Scientist: A lone phenylalanine stands out on the helical surface of our target, a DNA glycosylase AlkZ-like family protein from Nocardia farcinica, possibly just one domain of it.

The target sequence is MWARPRSPRASHSGTEQMVLQYVESFGPITRGKAAELCLLTPQQATRLLGRMVDRGKLIRIGERKATVYDLPNAVG

The starting minibinder, 86 residues long, is MAEEPDEREVEEIKRELEKIVERVAEAARASGGRLSRRERREILEAAIKAMREIPDRLERMGSENAGVVMQQLRRAFLKVLEALRQ

The predicted pose of the binder on its target:
């Protein structure tokens, strides 16, 4: 199953791709930056990032106000 | 074309994003056009700044046009991110 690392379109395609490409290029992302990047309210950004963590696409690092989101150790 | 301020502003932002994509693509196409990490971050911040005025306005416009415009802006922004990857 390791023939091609082409990511398929996710259930919510555009915003998740934007977050992943940002983190890959610039490092961990905050909720505020994700909201700016994806044109979301802070609440929408929280839900997006939380869903991505639940699905294993991101990991949550840090505590409360210092929380950032980064790529996991392995790409699935 | 009437003077609808929201439509004109949205078109202006879309044009700004497209110009940013073209500049990044030109630098990448100029063979070895390597942007520094700082330059890439500056370009990203310029694109974010260009779009940060939009969300409230699009939500207040008619929902049908706002949705289409929002998707077009996200697509343009994704191209900026993709170009900056390299």
């Amino acid at each position: 199953m390791w023939a091609r690392p082409r990511s398929p379109r996710a259930s919510h395609s555009g915003t998740e791709q934007m977050v992943l490409q940002y983190v890959e290029s610039f490092g961990p992302i905050t909720r505020g930056k994700a909201a700016e990047l994806c044109l979301l309210t802070p609440q929408q950004a929280t839900r997006l990032l939380g869903r991505m963590v639940d699905r294993g696409k991101l990991i949550r690092i840090g505590e409360r106000k210092a929380t950032v989101y980064d790529l996991p150790n392995a790409v699935g | 074309m009437a003077e609808e301020p929201d439509e004109r502003e949205v078109e202006e932002i879309k044009r700004e994003l497209e110009k940013i994509v073209e500049r990044v693509a030109e630098a990448a196409r100029a063979s070895g056009g390597r942007l520094s990490r700082r330059e890439r971050r500056e370009i990203l911040e310029a694109a974010i700044k260009a779009m940060r005025e939009i969300p409230d306005r699009l939500e207040r416009m008619g929902s049908e046009n706002a949705g289409v415009v929002m998707q077009q802006l996200r697509r343009a922004f994704l191209k900026v991110l993709e170009a900056l990857r390299q």

How do they meet?

Colleague: All the structures and outcomes here are computed, and none is measured. That phenylalanine, target Phe26, lies against Arg40 and Leu44 of the binder's second helix, whose Glu45 forms a salt bridge with target Lys33. The binder's third helix covers a hydrophobic patch formed by target Met18, Leu37 and Leu39.

Scientist: What about changing the binder with K14E+Q71E? Neither Lys14 in its first helix nor Gln71 in its third has a lasting target contact.

Colleague: Computed binding goes up, making this the best design so far. Neither glutamate engages the target steadily, and binder Arg74 loses contact with target Thr15, so the contacts don't explain the gain.

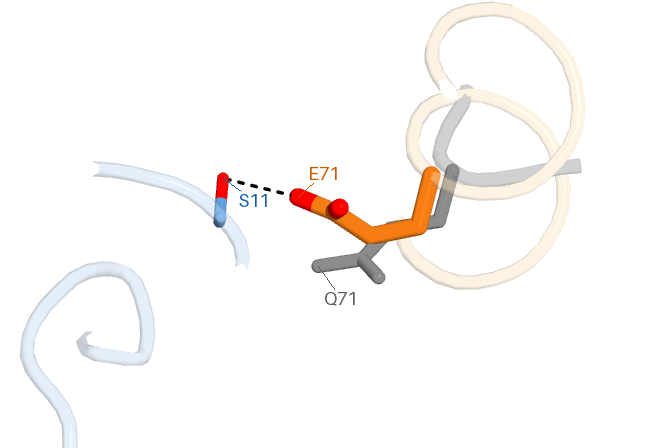
Q71E near target Ser11, with the old side chain in gray, the new one in orange and the target in blue. Dashes in these pictures mark polar contacts in a single prediction; the description keeps to bonds found in a majority of the models.

Scientist: Building on that, what does R41D do? Binder Arg41, in the second helix, hydrogen bonds to target Tyr22 and the Phe26 backbone, and also rests against Phe26.

Colleague: It is predicted to be harmful, so arginine stays. Aspartate only grazes target Phe26, and other contacts disappear, including a salt bridge from binder Arg52 to target Glu36. A short, charged side chain probably covers the aromatic pair poorly.

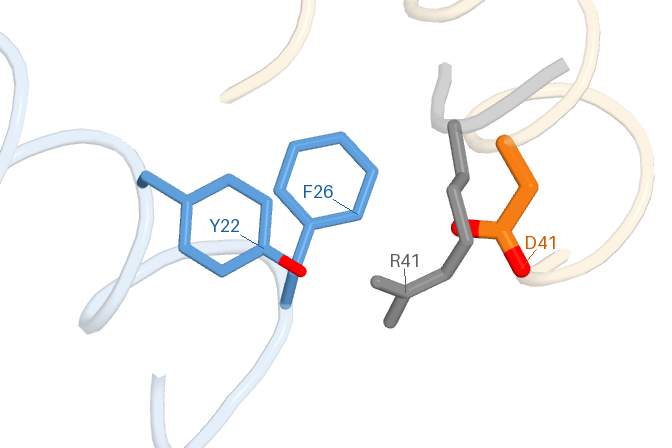
R41D beside target Tyr22 and Phe26.

Scientist: And R41F+G62S, replacing that same arginine along with a loop glycine that has no regular target partner?

Colleague: The modelled interaction gets much weaker, and neither change is kept. Phenylalanine only skims target Tyr22 and Phe26, though binder Arg37 gains a hydrogen bond to the Phe26 backbone. Loose ring packing or a less flexible loop could be responsible, but this candidate can't separate them.

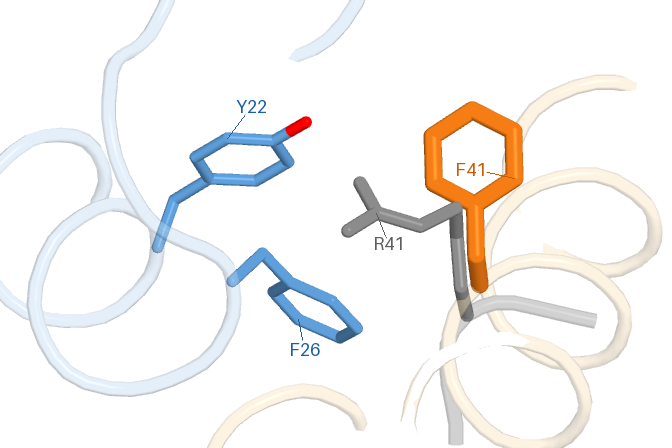
R41F with target Tyr22 and Phe26.

Scientist: How does E71T+E82T fare in the third helix? Binder Glu71 has no steady contact, while Glu82 just brushes target Gln17 and Gln21.

Colleague: Computed binding stays about level, so both glutamates remain. Binder Thr82 hydrogen bonds to target Gln21, including through its backbone, a reminder that added hydrogen bonds need not improve a design.

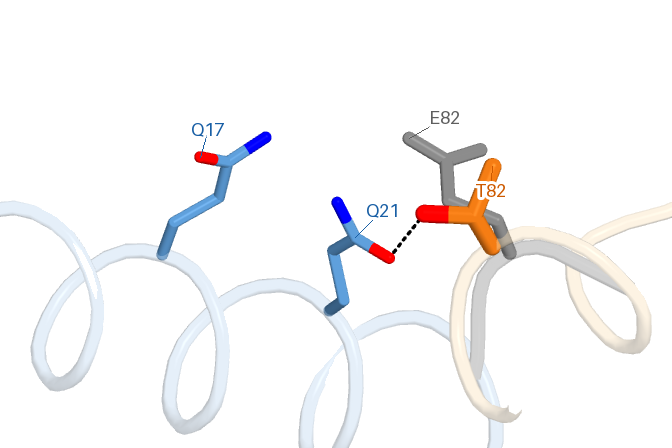
E82T near target Gln17 and Gln21.

Scientist: What happens with F77L? Phe77, in the binder's third helix, sits against target Met18, Leu37 and Leu39.

Colleague: This change is predicted to be helpful and is carried forward. Leucine still meets target Met18 and Leu39, while binder Ile48 picks up target Leu37. The smaller hydrophobic side chain may let the helices settle more comfortably, even though binder Arg40 loses a hydrogen bond and Arg52 a salt bridge.

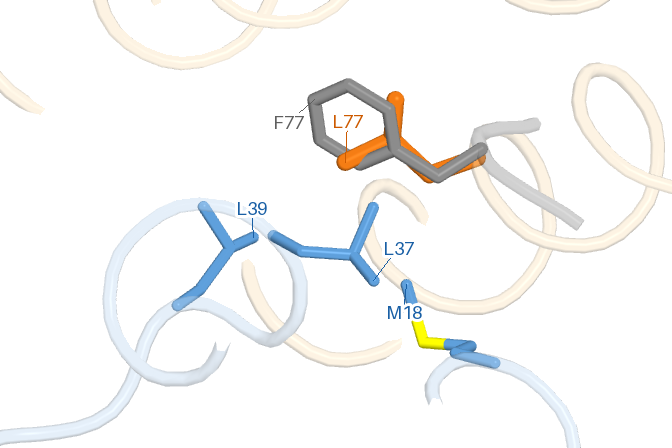
F77L among target Met18, Leu37 and Leu39.

Scientist: Consider L17M+M70I+R75Q+E82L. Binder Met70 touches target Leu39, and binder Glu82 now hydrogen bonds to target Gln21. The binder's Leu17, in the first helix, and Arg75, in the third, lack stable target contacts.

Colleague: The modelled interaction gets stronger, and all four join the best design so far. Isoleucine keeps the contact with target Leu39 and leucine lies against target Gln21, while binder Arg85 loses its salt bridge to target Glu24. Leucine may suit the carbon portion of glutamine's side chain, but no single change can take the credit.

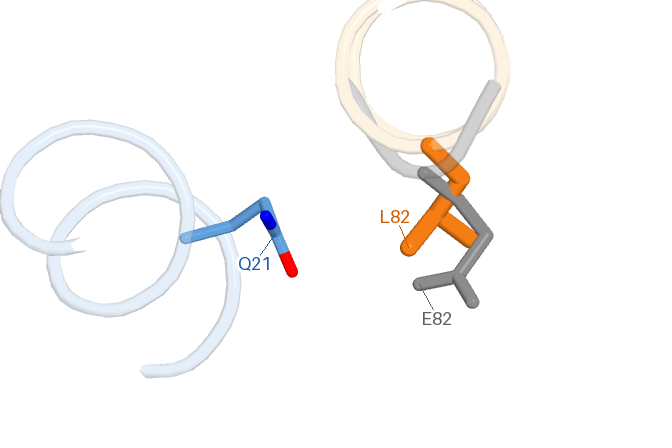
E82L next to target Gln21.

Scientist: What about R41F alone on this design? Binder Arg41 still hydrogen bonds to target Tyr22 and the Phe26 backbone.

Colleague: It is predicted to be harmless, with no clear gain, so it isn't adopted. The new ring nestles against both aromatic residues, perhaps compensating for the lost hydrogen bonds. The earlier drop may therefore reflect G62S or the different surrounding sequence.

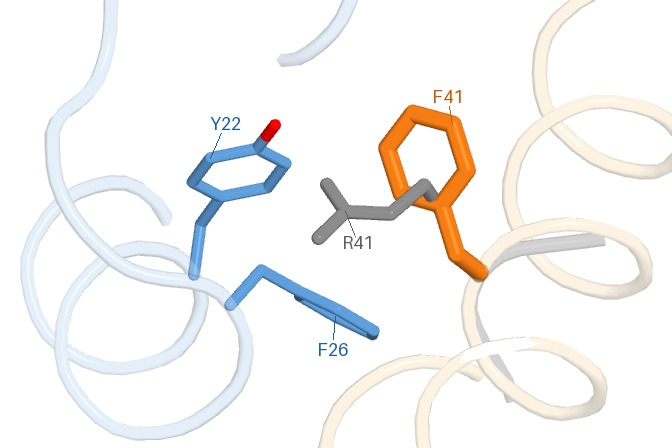
R41F facing target Tyr22 and Phe26.

Scientist: Take R40V+R74L+Q75N+L82T. Binder Arg74 reaches from the third helix across target Thr15 and Met18 to hydrogen bond with the Cys38 and Leu39 backbone. Binder Arg40 and Leu82 touch target Phe26 and Gln21 respectively, and binder Gln75 has no settled partner.

Colleague: Computed binding goes down sharply, and the candidate is dropped. It has no reliable placement on the target, so its contacts can't be read. Leucine's side chain cannot supply arginine's hydrogen bonds, which is one plausible cause among several.

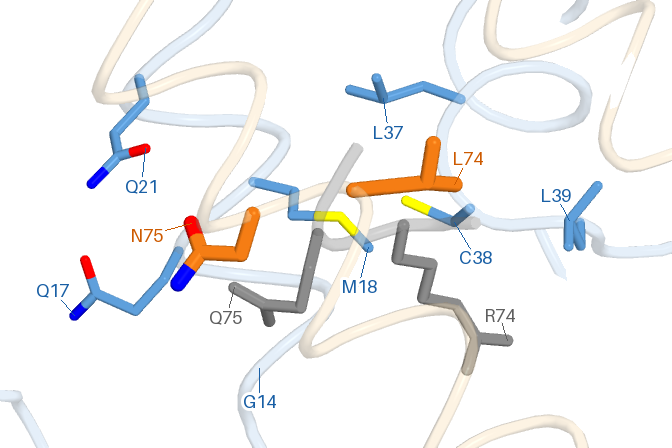
R74L+Q75N with target residues including Met18, Leu37, Cys38 and Leu39.

Scientist: And I48M+R74N+R85K? Besides that same Arg74, it replaces the second helix's Ile48, which contacts target Glu36 and Leu37, and the tail's Arg85, which grazes target Gln21 and Ser25.

Colleague: The set is predicted to be very harmful and is left behind. Methionine keeps isoleucine's partners, and lysine gains a hydrogen bond to target Gln21 and a salt bridge to Glu24. Asparagine still reaches target Met18 and Cys38 but loses Thr15 and the Leu39 backbone bond, and binder Leu77 also leaves Leu39. Asparagine's shorter reach may contribute.

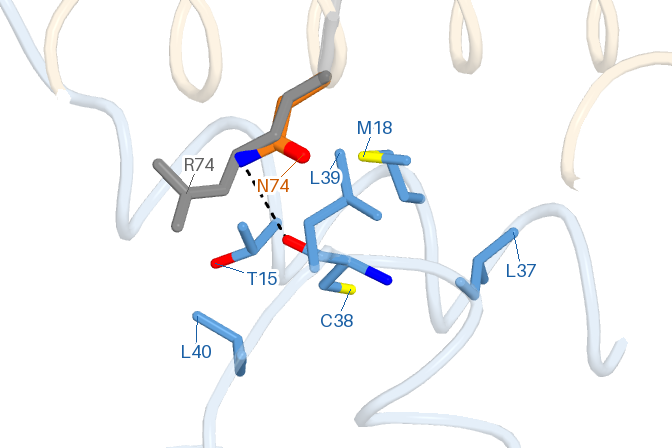
R74N near target Thr15, Met18, Cys38 and Leu39.

Scientist: What comes of R41F+I43L+L73I? Binder Arg41 has its hydrogen bonds at the aromatic pair, nearby Ile43 has no consistent target contact, and Leu73, in the third helix, touches target Leu39.

Colleague: Computed binding goes up, and this becomes the best design so far. Phenylalanine lies against target Tyr22 and Phe26, and isoleucine holds target Leu39, though binder Arg52 and Leu77 lose it. Binder Leu43 stays off the interface. Since R41F alone is neutral, the gain likely needs at least one of the other changes.

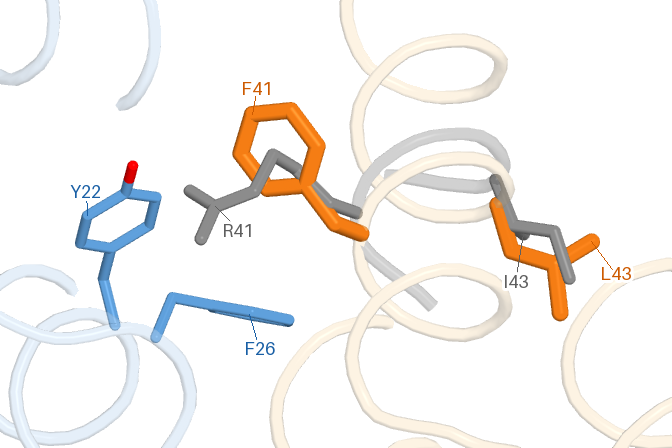
R41F+I43L with target Tyr22 and Phe26.

Scientist: How does I48M do by itself, where isoleucine meets target Glu36 and Leu37?

Colleague: The modelled interaction is about as strong as before, and isoleucine stays. Methionine reaches the same partners, suggesting that either hydrophobic side chain fits. That makes I48M a less likely cause of the drop with I48M+R74N+R85K.

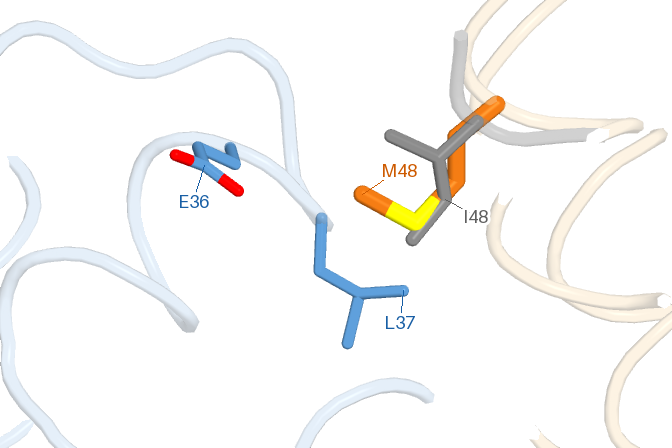
I48M beside target Glu36 and Leu37.

Scientist: What about E18Q+G67D+V69A? These positions, in the binder's first and third helices, make no sustained contact with the target.

Colleague: Together they are predicted to be harmful, so none is kept. Aspartate just brushes target Arg9, and the other two remain uninvolved. Binder Ile48 loses target Leu37, and binder Arg52 loses target Glu36. Changes outside the interface may be shifting how the helices sit.

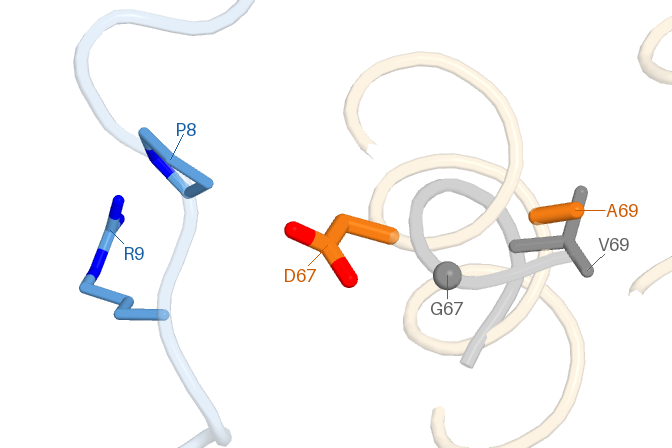
G67D+V69A near target Pro8 and Arg9, with the old binder superimposed on the new pose.

Scientist: And R40H+E45M+R52F+L82M? Binder Arg40 touches target Phe26, binder Glu45 pairs with target Lys33 while close to negatively charged Glu36, and binder Leu82 touches target Gln21. Arg52, in the binder's second helix, lies along target Glu36 and hydrogen bonds to its backbone.

Colleague: The modelled interaction gets far weaker, and the candidate is set aside. No dependable bound arrangement emerges. Removing the side chains behind a salt bridge and a hydrogen bond could matter, but the cause can't be isolated.

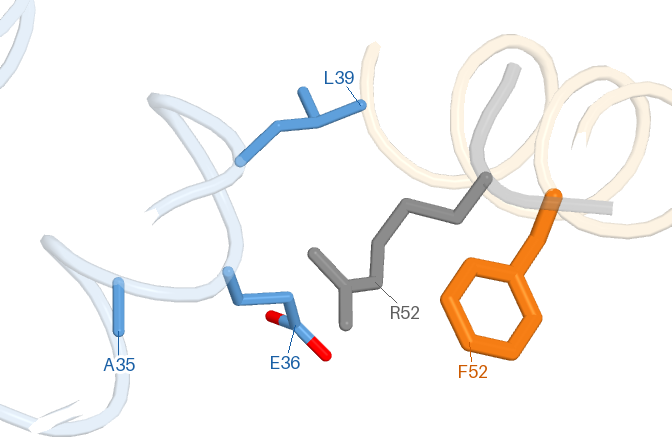
R52F near target Ala35, Glu36 and Leu39, with the candidate superimposed on the earlier design's pose.

Scientist: What does I48L+L78Y+R85L do? Binder Ile48 meets target Glu36 and Leu37, Leu78 in the binder's third helix meets target Gln17 and Met18, and binder Arg85 now hydrogen bonds to target Gln21.

Colleague: Computed binding goes down a long way, so the old residues stay. Each replacement touches the same partners, but the hydrogen bond is gone, binder Leu81 loses target Tyr22, and binder Leu82 loses target Gln21. The bulky tyrosine might push this end of the helix away, though either leucine could also contribute.

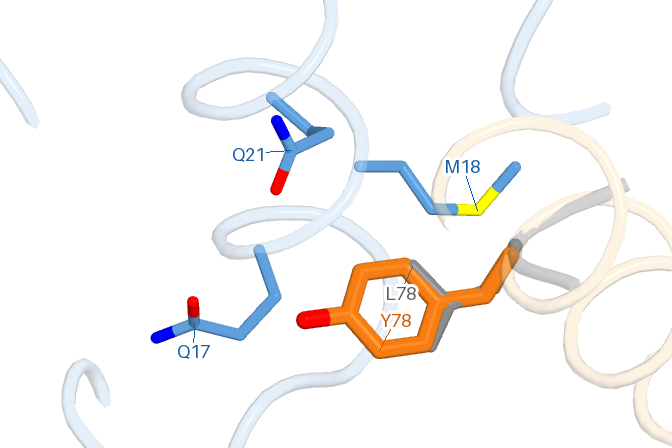
L78Y with target Gln17, Met18 and Gln21.

Scientist: How about R40T+I48V+L81I+L82H? Leu81, in the binder's third helix, sits among target Met18, Gln21, Tyr22 and Leu37. The other three cover target Phe26, Glu36, Leu37 and Gln21 between them.

Colleague: This is predicted to be strongly harmful and isn't retained. Its position on the target is too uncertain to assign contacts. Threonine, valine and isoleucine all branch close to the backbone, which may disturb the helices or their packing, but that is only an inference.

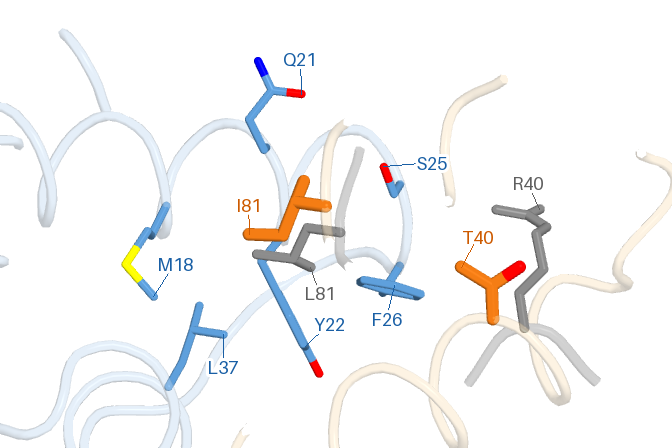
L81I+R40T with target residues including Met18, Tyr22, Phe26 and Leu37.

Scientist: And K79A? That lysine is in the third helix, without a steady target partner.

Colleague: It is predicted to be harmless, and the best design so far stands. Alanine doesn't engage the target either, so this side chain probably contributes little to the interface.

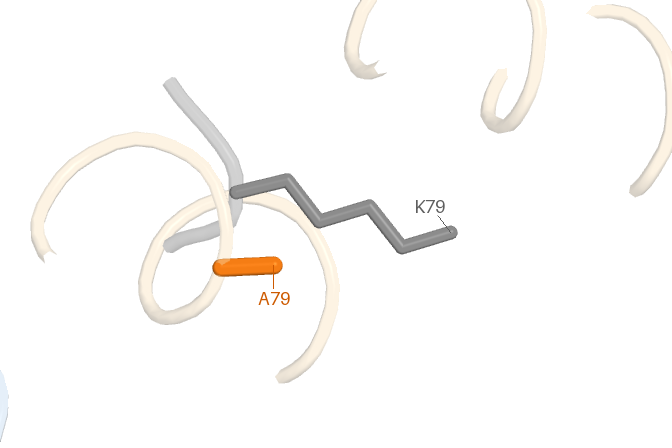
K79A, with no target residue near enough to draw.

Scientist: What does R85K do alone, given arginine's hydrogen bond to target Gln21?

Colleague: Computed binding hardly moves, and arginine remains. Lysine makes only glancing contact with target Gln21 and Glu24, so that hydrogen bond appears dispensable.

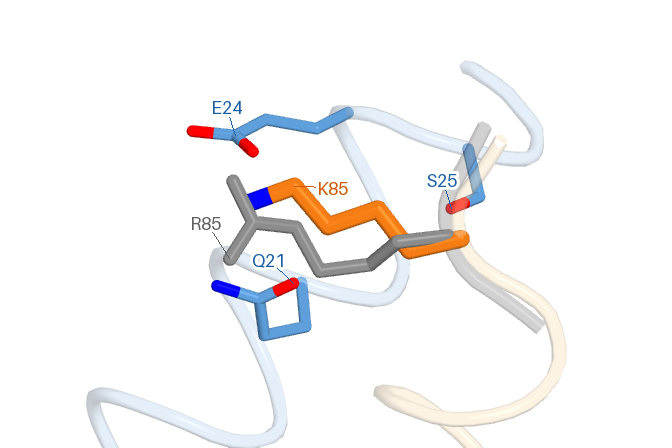
R85K near target Gln21, Glu24 and Ser25.

Scientist: Consider E45D+R74K+R85Y. Binder Glu45 pairs with target Lys33, binder Arg74 touches target Met18 and bonds to the Cys38 and Leu39 backbone, and binder Arg85 bonds to target Gln21.

Colleague: The modelled interaction gets weaker, so nothing carries forward. Aspartate preserves the salt bridge, and tyrosine rests against target Gln21 without a hydrogen bond. Lysine touches target Thr15 and Met18 but loses the backbone bonds. Positive charge alone may not replace arginine's broad hydrogen-bonding tip, though R74K isn't isolated here.

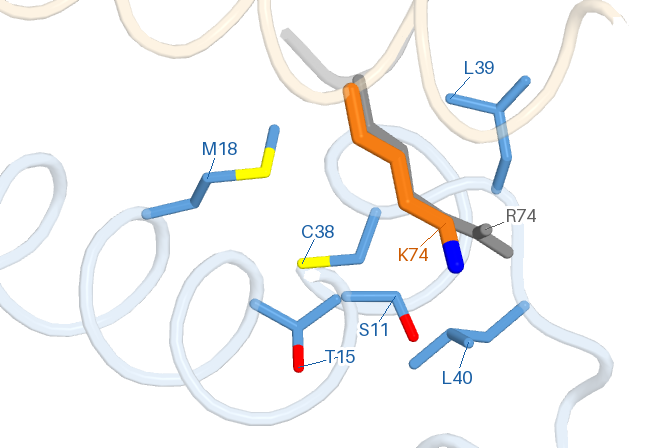
R74K with target residues including Thr15, Met18, Cys38 and Leu39.

Scientist: What about Q72V+R85K? Gln72, in the binder's third helix, has no persistent target contact, and Arg85 still bonds to target Gln21.

Colleague: Computed binding goes down, and the pair is discarded. Valine has no steady partner, and lysine only skims target Gln21, Glu24 and Ser25. Since R85K alone is neutral, suspicion falls on Q72V or the combination. The contacts don't explain it, though valine generally favors helices less than glutamine does.

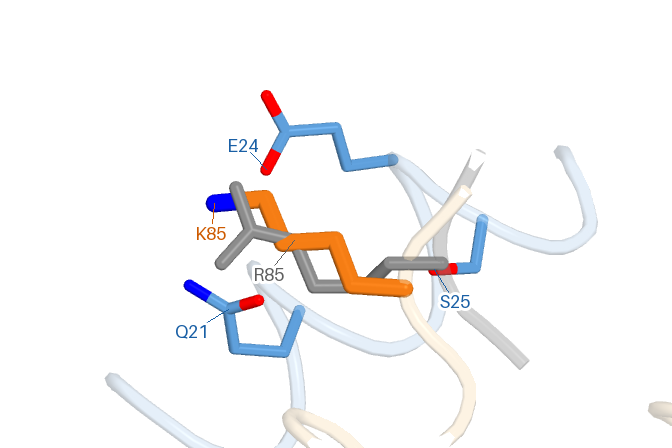
R85K alongside target Gln21, Glu24 and Ser25.

Scientist: Which design comes out best overall?

Colleague: The one combining K14E+Q71E, F77L, L17M+M70I+R75Q+E82L and R41F+I43L+L73I. Its computed binding is far better than the starting design's, and its interface is predicted with confidence.

Its sequence is MAEEPDEREVEEIEREMEKIVERVAEAARASGGRLSRRERFELLEAAIKAMREIPDRLERMGSENAGVVIEQIRQALLKVLLALRQ

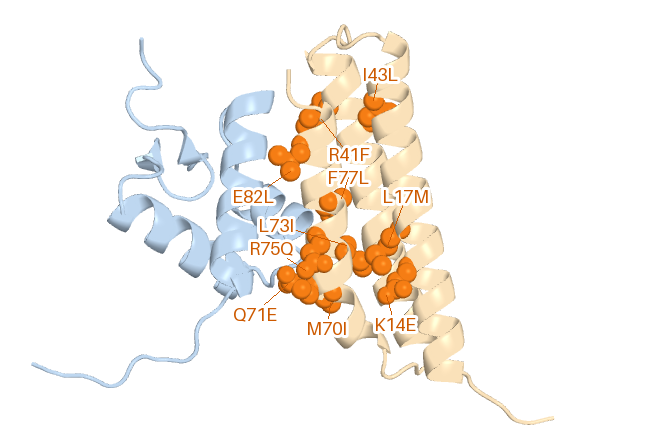
The whole final complex, with the target in pale blue, the binder in pale orange and side chains that differ from the start as orange spheres.

Scientist: So what does this target want from a binder?

Colleague: The predictions favor a hydrophobic face across two helices, edged with polar anchors. Binder Phe41 and Leu44 cover target Tyr22 and Phe26, with binder Arg40 alongside. Arginine also serves at position 41. Binder leucines 77, 78 and 81 surround target Met18, with leucine preferred over phenylalanine at 77. Binder Ile48 meets target Leu37, binder Ile70 and Ile73 meet target Leu39, and binder Leu82 meets target Gln21.

For anchors, they favor binder Arg74 at the backbone of target Cys38 and Leu39, binder Arg52 at the backbone of target Glu36, and an acidic side chain at 45 opposite target Lys33. Every candidate replacing binder Arg40 or Arg74 has lower computed binding, although each carries other changes too. Methionine at 48, alanine at 79 and lysine at 85 are individually tolerated.

The predictions argue against aspartate at 41 and, less certainly, against extra bulk at 78 or several side chains branching near the backbone at 40, 48 and 81. They also favor care outside the interface, since changes there can move computed binding either way.